# Antibody substitutions against an Enterococcus asini DUF2922 protein

The target is the DUF2922 domain-containing protein from Enterococcus asini.

Target sequence: MKKLRMTFLDSEGKRRNLEPRLTADNLPELTVRDCMNVLRDLNLFEKDDVKLYDQVKEAKYIETIETPIFED

Starting antibody Fv, numbered sequentially along each chain: VH: QVQLVQSGGGLVQPGGSLRVSCAASGFKLKNHVMDWVRQAPGKGFEWVGRSISRRSGVTTEYAASVRGRFTISRHTSEDLLYLELNTVKTEDTAVYFCARVFVDLEYVPGLLGIFDIWGQGTMVTVSS VL: DIQMTQSPSSVSASVGDRVIITCRASQGINEFLAWYQQKPGRAPRLLIYDASTLQSGVPSRFSGRGSGTEFTLTINSLQPEDFATYYCQQYLSKPATFGGGTKVEIK

Backbone model:
């Protein structure tokens, strides 16, 4: 099952991840950047005077593959 | 109660100017993406533009059909949003809606532009 | 720009009928499709987003389905308050674009 991970730097330079509920597993780069740019520009996401989504850093799909060896 | 109340509009001659206003209540404009969308008489909708309040300044974006002629601005502390229509054309005749963009961290693609709250609409008629 | 085409442009129906409205996108938009209801002289109301997710407060007689380029809105027992014009909207690619509308009116 693929997950989209959006990574930002907060206003202190630390990495912040957001993994939204996903209905598509192949979103175009521009679509993902547009979402992240809006999140970066909004003032809503602040905690203890730290802006959580201050800089767009990266986004990637994460897929876990399980290969069975046996199953009784 | 969450709502958007619009004012302004009316009749304007081609080449003229006017302003449509939008007042938010029940939420803070500074925390939301706000768009303008228009509907020509008997027609569907056309996206006009977007604004986002940042800590310093406002990010704006415009449809190609209005870029360079329309300006979106905010008086964020008063929860007021404006659309200034300049150098208007007869094609600009429409009902203009301010709209709040859906925000949900469980469904981030909503930020691309689905609208959960709309103003009542303001008619702008461009006629000689 | 992604073109959105709705059909039919109008439908005459009676209370209790099942009404199906179709929306087509000129290119794939995944599930990035919303439906709105608009009554004359009124602002639109968001009914459905993500192709099939009902907005809060929307009656369960409304349902949406589809993916890619073909989408439907179904009203499963038309009520008097459902006589309106319905619009689809894609939001995958800028600018957001809307269908031309489907008017549901009394037979």
């Amino acid at each position: 099952m693929k997950k989209l991970r959006m990574t930002f730097l907060d206003s202190e330079g630390k990495r912040r991840n957001l993994e939204p509920r996903l209905t598509a597993d192949n979103l175009p780069e521009l679509t993902v950047r547009d979402c992240m740019n809006v999140l970066r520009d909004l003032n809503l996401f602040e905690k203890d005077d730290v802006k959580l989504y201050d800089q767009v850093k990266e986004a990637k799909y994460i897929e876990t593959i399980e290969t069975p060896i046996f199953e009784d | 109660q969450v709502q958007l109340v619009q004012s302004g509009g009316g009749l304007v001659q081609p080449g003229g100017s006017l302003r449509v206003s939008c007042a938010a209540s029940g939420f803070k404009l500074k925390n939301h993406v706000m768009d303008w969308v228009r509907q020509a008489p008997g027609k569907g909708f056309e996206w006009v533009g977007r604004s986002i309040s940042r800590r310093s300044g406002v990010t704006t974006e415009y449809a190609a059909s209005v870029r360079g002629r329309f300006t979106i601005s905010r008086h964020t502390s008063e929860d007021l949003l404006y659309l200034e229509l300049n150098t208007v054309k007869t094609e600009d005749t429409a009902v203009y809606f301010c709209a709040r963009v859906f925000v949900d961290l469980e469904y981030v693609p909503g930020l691309l532009g689905i609208f959960d709250i709309w103003g009542q609409g303001t008619m702008v008629t461009v006629s000689s | 720009d992604i073109q959105m085409t709705q059909s039919p442009s109008s439908v005459s129906a009676s209370v209790g009928d099942r009404v199906i409205i179709t929306c087509r996108a000129s290119q794939g938009i995944n599930e990035f499709l919303a439906w709105y209801q608009q009554k004359p002289g009124r602002a639109p109301r968001l009914l459905i987003y993500d192709a099939s997710t009902l907005q809060s407060g929307v009656p369960s007689r409304f349902s949406g389905r589809g993916s890619g380029t073909e989408f439907t809105l179904t009203i499963n027992s038309l009520q008097p308050e459902d006589f309106a014009t319905y619009y689809c909207q894609q939001y995958l690619s800028k600018p957001a674009t809307f269908g031309g509308g489907t008017k549901v009116e009394i037979k």

Every structure, gain, loss and neutral effect described here was computed rather than measured.

## Design 1: light-chain D50S

Light-chain D50S in CDR-L2 was predicted to be harmless. The aspartate had touched and hydrogen-bonded to target T23, whereas the shorter serine made no lasting contact. That hydrogen bond apparently contributed little. The starting antibody remained the template.

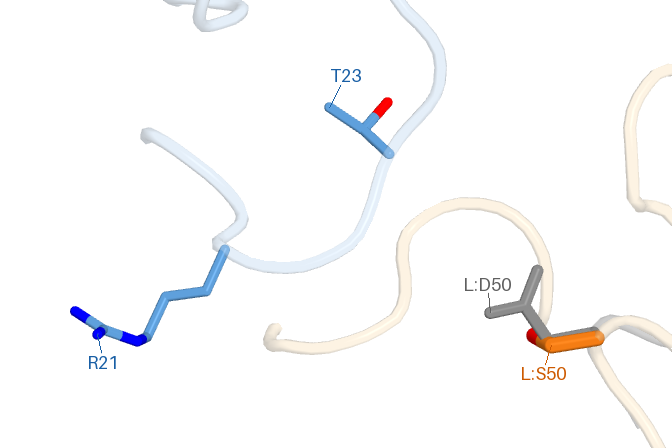
Light-chain D50S near target R21 and T23, with the old side chain in gray, the new one in orange and target residues in blue. Only one of the repeated predictions is pictured each time, with dashes for its possible hydrogen bonds; the description keeps to bonds found in a majority of the models.

## Design 2: heavy-chain V108Y and light-chain D50T

Pairing heavy-chain V108Y with light-chain D50T left predicted binding about the same. In CDR-H3, valine had rested against target M6, P20 and C35. Tyrosine kept C35, reached target L4, T23, L27 and T31, and hydrogen-bonded to the backbone of L22 and T31.

However, heavy-chain L111 lost target V38 and L39, so the larger ring may simply have traded one set of contacts for another. Threonine at light-chain 50 gave up target T23, as serine had. Neither substitution was kept.

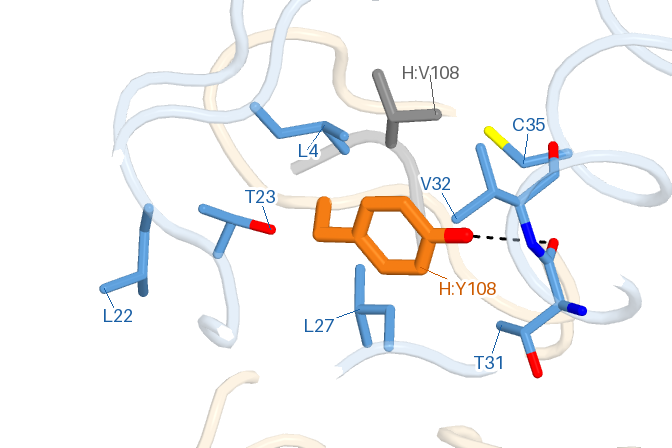
Heavy-chain V108Y among target L4, L22, T23, L27, T31, V32 and C35.

## Design 3: heavy-chain V33G

The predicted effect of heavy-chain V33G in CDR-H1 was negative. Valine had sat against target L42, which glycine hardly reached. Removing the side chain probably left this hydrophobic spot poorly covered, and a new hydrogen bond from light-chain N30 to target N26 did not compensate. The template kept its valine.

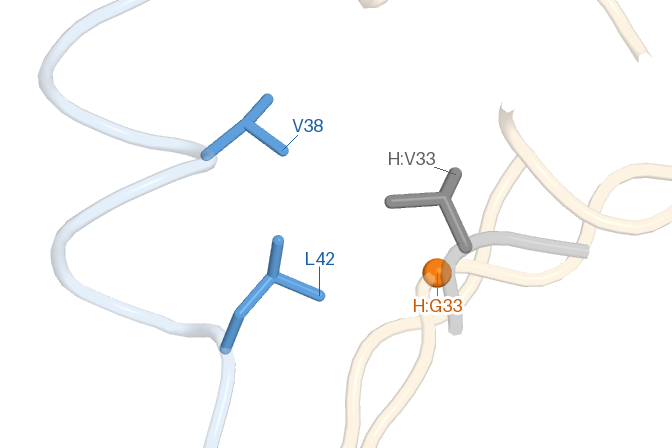
Heavy-chain V33G beside target V38 and L42.

## Design 4: heavy-chain N31G and R55K

With heavy-chain N31G and R55K, the antibody was less likely to bind, by the model. N31 in CDR-H1 had leaned on target L44, while glycine only grazed L42 and L44. R55 in CDR-H2 had made a salt bridge with target E46 and a backbone hydrogen bond with N43. Lysine retained the charge but neither interaction, and heavy-chain K30 also lost its bond to target N43.

Either substitution could have loosened the hold on this loop, and both were dropped.

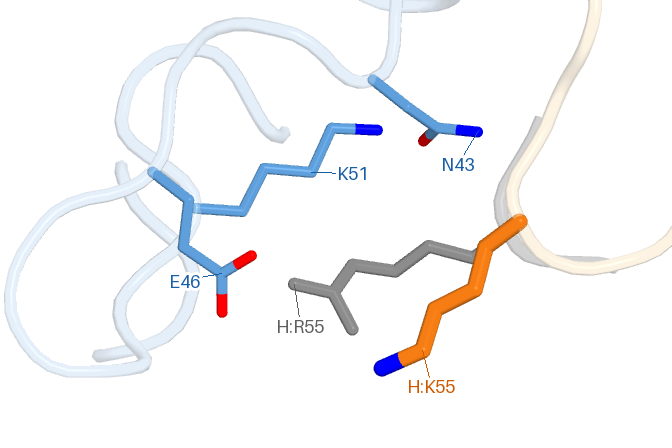
Heavy-chain R55K with target N43, E46 and K51.

## Design 5: light-chain A96L

Light-chain A96L in CDR-L3 was predicted to bind better. Neither alanine nor leucine made steady contact with the target, so direct contacts do not explain the gain. Elsewhere, light-chain N30 formed a hydrogen bond with target N26, and light-chain F32 met target A24. The larger side chain may have supported the neighboring loops from within the antibody. This design became the template.

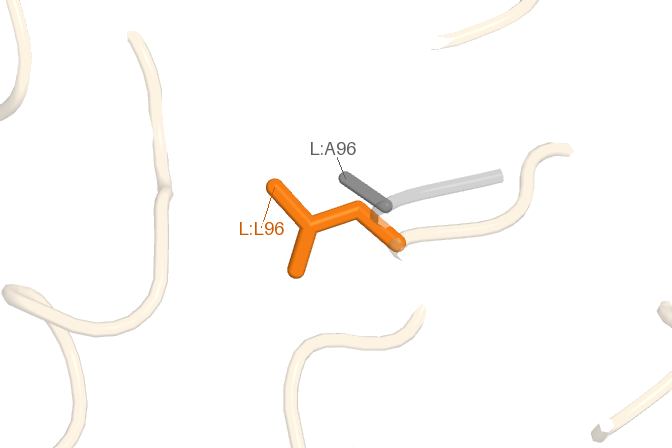
Light-chain A96L, with no target residue close enough to be drawn.

## Design 6: light-chain S93G and K94R

Light-chain S93G and K94R, both in CDR-L3, had a strongly negative predicted effect. Serine had only brushed target T31, and glycine lost that contact. Arginine preserved the lysine's salt bridge to target D34, though not its close packing.

Farther away, heavy-chain R55, V108 and L111 lost target E46, M6 and V38, respectively. The local changes seem too small for such a drop; a more flexible loop or the bulkier arginine may have shifted the whole fit. The template was unchanged.

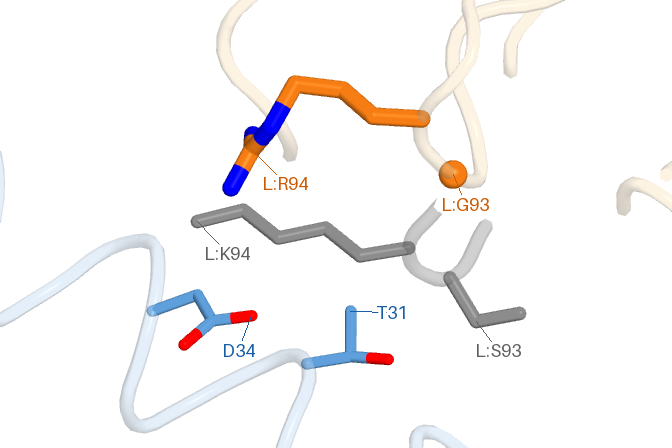
Light-chain K94R and S93G near target T31 and D34.

## Design 7: heavy-chain P109F

Heavy-chain P109F in CDR-H3 was predicted to be helpful. Proline had touched only target L22. Phenylalanine kept that contact and extended to target M6, P20, L27 and C35, a largely nonpolar patch where a strand, a loop and a helix meet. An aromatic ring plausibly filled space that proline had left open.

Heavy-chain V103 and L111 also gained target L44 and L42, respectively, although heavy-chain E106 lost its backbone hydrogen bond to target R21. P109F joined light-chain A96L in the template.

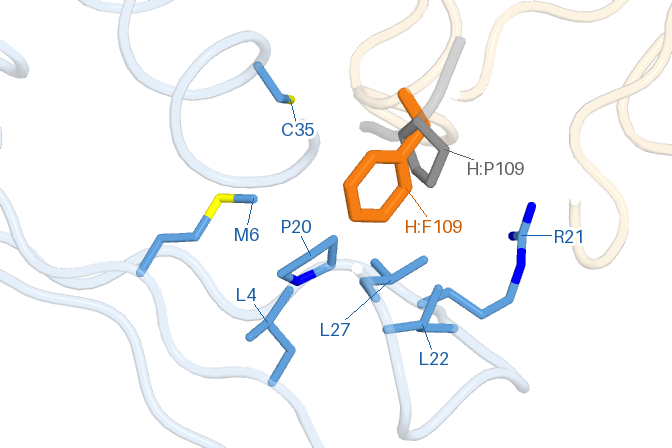
Heavy-chain P109F among target L4, M6, P20, R21, L22, L27 and C35.

## Design 8: heavy-chain L111H and light-chain K94D

Combining heavy-chain L111H with light-chain K94D made binding far less likely, by the model. No reliable bound arrangement emerged, so the new contacts are unknown. In the template, L111 in CDR-H3 had covered target V38, L39 and L42, and K94 had formed a salt bridge with target D34.

Histidine would bring polar atoms onto a greasy surface, and aspartate would face a like charge. Both are plausible causes, and the pair was discarded.

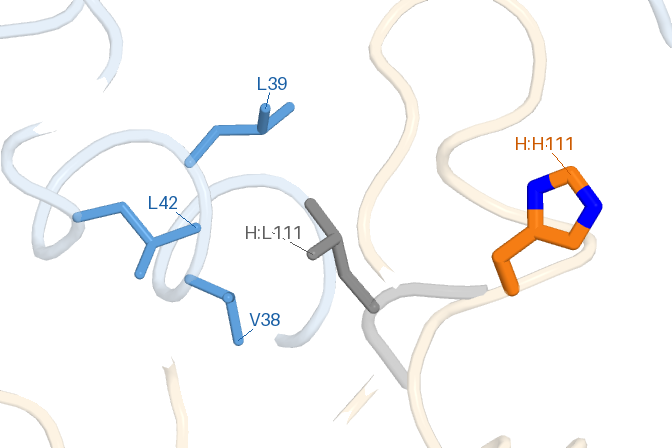
Heavy-chain L111H laid onto the earlier design's pose, beside target V38, L39 and L42.

## Design 9: light-chain F32H

Light-chain F32H in CDR-L1 was predicted to bind worse. Phenylalanine had lain against target L27 and T31, while histidine only skimmed T23 and L27. The salt bridge from light-chain K94 to target D34 also disappeared. A smaller, more polar ring seems a poor partner for the target's leucine, and F32 stayed.

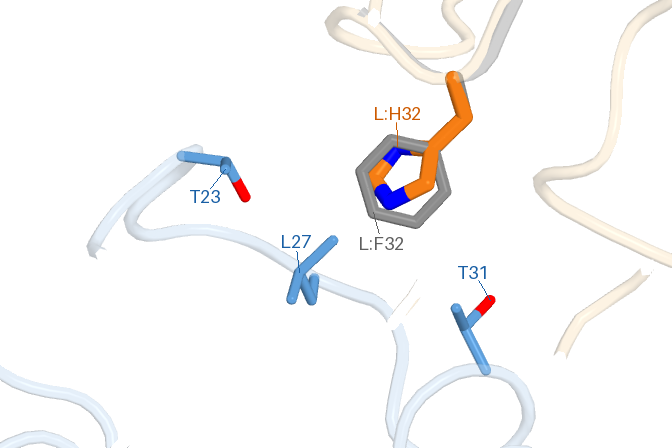
Light-chain F32H near target T23, L27 and T31.

## Design 10: heavy-chain K30I and R54V

Together, heavy-chain K30I and R54V were neutral in the prediction. Isoleucine in CDR-H1 kept the hydrogen bond to target N43, as suits an interaction made through the backbone. Valine in CDR-H2 still touched target D41 but could not reproduce the arginine's salt bridge.

Heavy-chain I52 lost target V38 and L42, and heavy-chain S53 lost its bond to target N43, while light-chain F32 gained target L22. Neither positive charge appeared essential, but the pair was not carried forward.

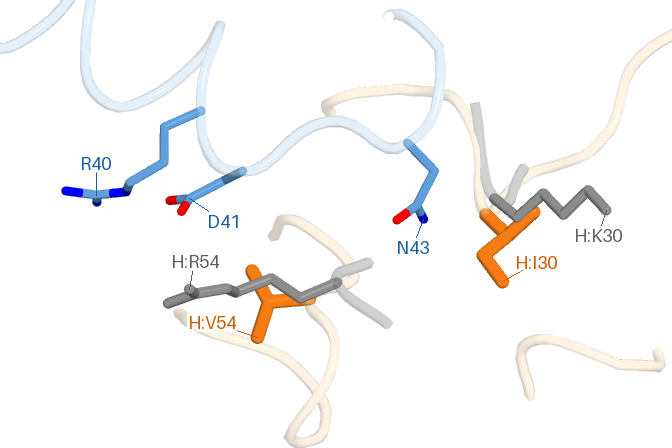
Heavy-chain R54V and K30I near target R40, D41 and N43.

## Design 11: heavy-chain V103F

Heavy-chain V103F in CDR-H3 made no clear difference to predicted binding. Valine had contacted target L44, and phenylalanine added F45. Meanwhile, heavy-chain L105 lost that same F45, and heavy-chain F109 lost target L22. Even with a new hydrogen bond from heavy-chain T59 to target D41, the extra bulk seems mostly to have redistributed contacts. The template kept V103.

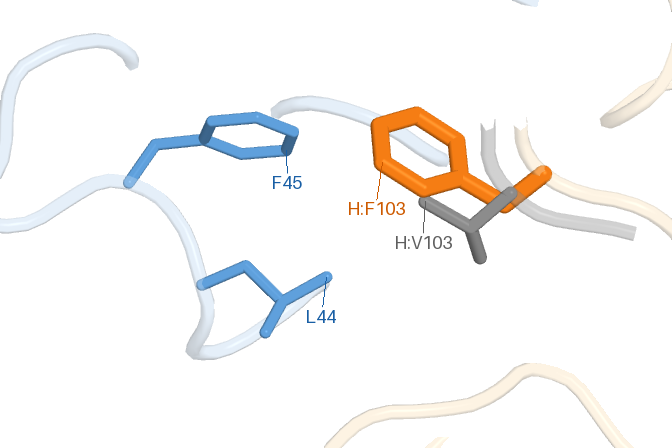
Heavy-chain V103F beside target L44 and F45.

## Design 12: heavy-chain F109P and L112F

The combination of heavy-chain F109P and L112F was predicted to be harmful. Restoring proline shrank the broad contact at position 109 to target L22 alone. At position 112, leucine had touched target T31, D34 and C35. Phenylalanine instead lay against C35, V38 and L39, while heavy-chain L111 lost the latter two.

The new ring apparently took over its neighbor's place without making up for the missing F109. Neither substitution was adopted.

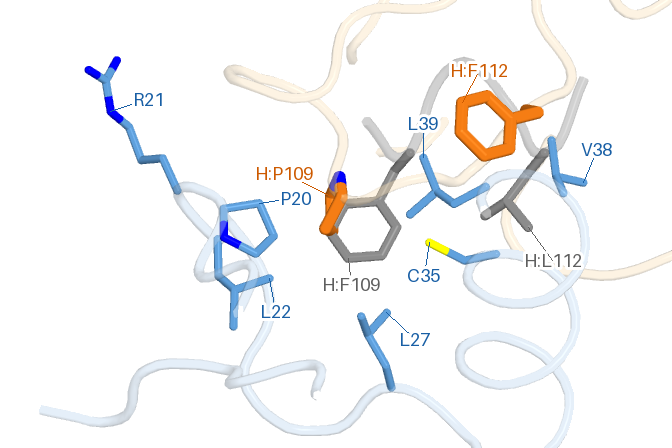
Heavy-chain F109P and L112F with target P20, R21, L22, L27, C35, V38 and L39.

## Design 13: heavy-chain F109P and light-chain E31R

An antibody carrying heavy-chain F109P and light-chain E31R was predicted to bind much worse. This time proline held no lasting target contact, and heavy-chain L111 again lost target V38 and L39. In CDR-L1, glutamate had only grazed target T23, and arginine found no steady partner.

Losing F109 probably explains part of the decline, given design 7. The charge reversal may have added to it, but was not tested alone. The template stood.

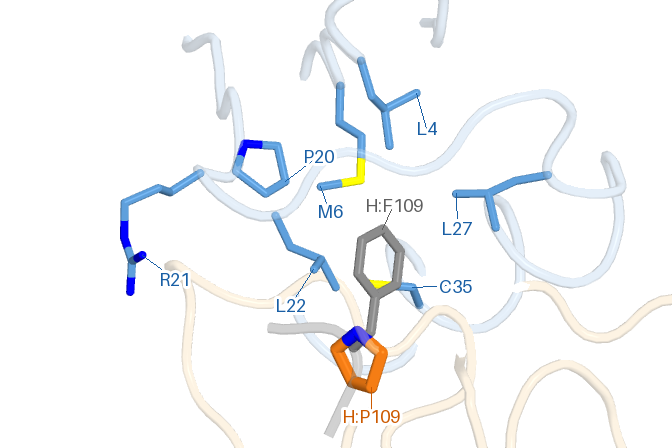
Heavy-chain F109P among target L4, M6, P20, R21, L22, L27 and C35.

## Design 14: heavy-chain F109Y and light-chain L92P

For heavy-chain F109Y with light-chain L92P, the predicted effect was negative. Tyrosine retained target M6, L27 and C35 but lost P20 and L22, perhaps because its hydroxyl fitted the nonpolar patch poorly. In CDR-L3, leucine had touched target P28 and T31 and made a backbone hydrogen bond with T31, whereas proline scarcely reached T31.

Heavy-chain E106 and Y107 gained contacts with target R21, but these did not rescue the pair, which was set aside.

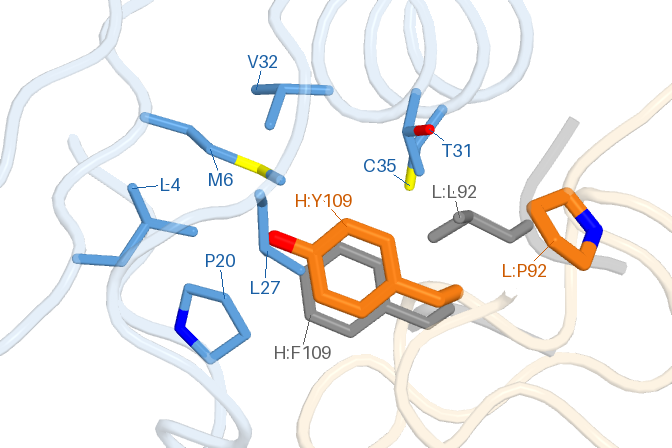
Heavy-chain F109Y and light-chain L92P with target L4, M6, P20, L27, T31, V32 and C35.

## Design 15: heavy-chain S53T and light-chain L92P

Heavy-chain S53T together with light-chain L92P was more likely to bind, by the model. Threonine in CDR-H2 preserved the serine's backbone hydrogen bond to target N43, and proline again gave up most of the leucine's contact. Elsewhere, heavy-chain V103 gained target F45 and heavy-chain L105 gained target L18 and L39, while heavy-chain I52 lost target V38 and L42 and heavy-chain F109 lost target P20.

The benefit may have come from a resettling of CDR-H3, though neither substitution can be credited alone. Since L92P appeared in both designs, this result points tentatively to F109Y as the problem in design 14. S53T and L92P entered the template.

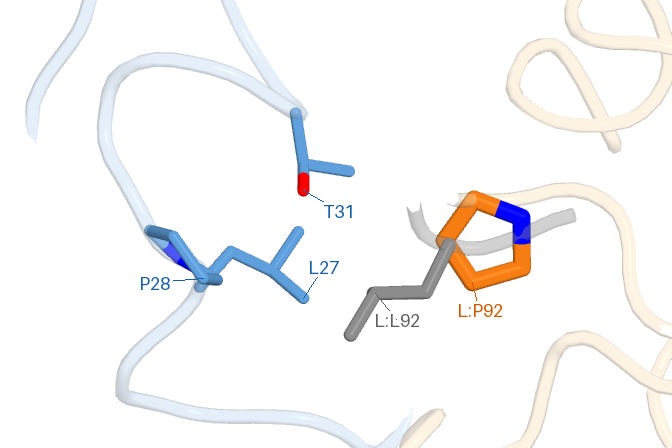
Light-chain L92P near target L27, P28 and T31.

## Design 16: light-chain F32W

The model judged light-chain F32W harmful to binding. Phenylalanine had contacted target L22 and L27, while tryptophan shifted to L27 and T31. Heavy-chain L105 lost target L39 and Y53, and the salt bridge to target R21 passed from heavy-chain E106 to light-chain D50. With histidine also unfavorable, this site seems to suit phenylalanine's size and nonpolar character. F32 was retained.

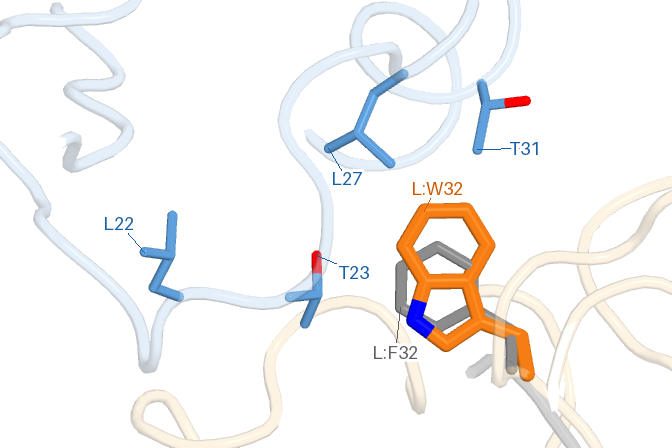
Light-chain F32W near target L22, T23, L27 and T31.

## The resulting antibody and what the target favors

Design 15 was the best overall, carrying heavy-chain S53T and P109F and light-chain L92P and A96L. It was predicted to bind far better than the starting antibody, with a confidently modelled interface.

Final sequence: VH: QVQLVQSGGGLVQPGGSLRVSCAASGFKLKNHVMDWVRQAPGKGFEWVGRSITRRSGVTTEYAASVRGRFTISRHTSEDLLYLELNTVKTEDTAVYFCARVFVDLEYVFGLLGIFDIWGQGTMVTVSS VL: DIQMTQSPSSVSASVGDRVIITCRASQGINEFLAWYQQKPGRAPRLLIYDASTLQSGVPSRFSGRGSGTEFTLTINSLQPEDFATYYCQQYPSKPLTFGGGTKVEIK

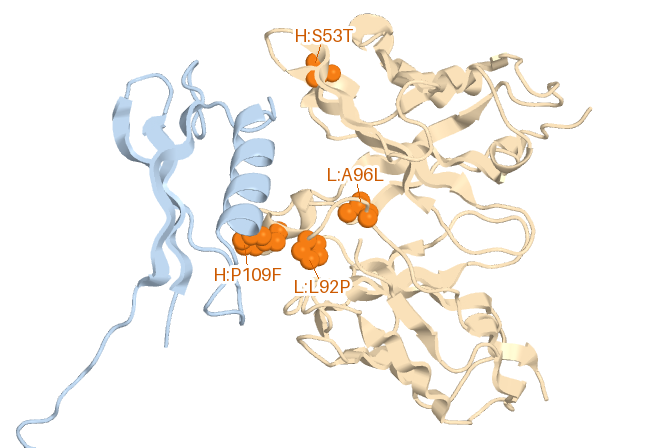
The whole final complex, with the target in pale blue, the antibody in pale orange and side chains that differ from the start as orange spheres.

The predictions favor a hydrophobic CDR-H3 at the center of the interface. Phenylalanine at heavy-chain 109 had the clearest support, finally contacting target L4, M6, L22, L27, T31, V32 and C35. Around it, aliphatic heavy-chain V103, L105, V108, L111 and L112 covered the nonpolar surface that includes target L18, C35, V38, L39 and F45. At the flanks, the model preferred heavy-chain V33 against target L42 and light-chain F32 against target L22 and L27.

Polar contacts completed the rim: heavy-chain K30 and T53 made backbone hydrogen bonds with target N43, heavy-chain R55 paired with target E46, and heavy-chain E106 with target R21. The side-chain interactions of light-chain D50 and heavy-chain R54 looked dispensable, while leucine at light-chain 96 helped without touching the target.

The predictions argue against stripping away hydrophobic contacts, changing the ring at light-chain 32, or placing proline at heavy-chain 109. Paired substitutions also suggest caution with polar groups at heavy-chain 109 and 111, glycines near the interface, and charge reversals at light-chain 31 and 94. Extra aromatic bulk was favored where it appeared to fill open space, and brought no predicted gain where it displaced a neighbor's contacts.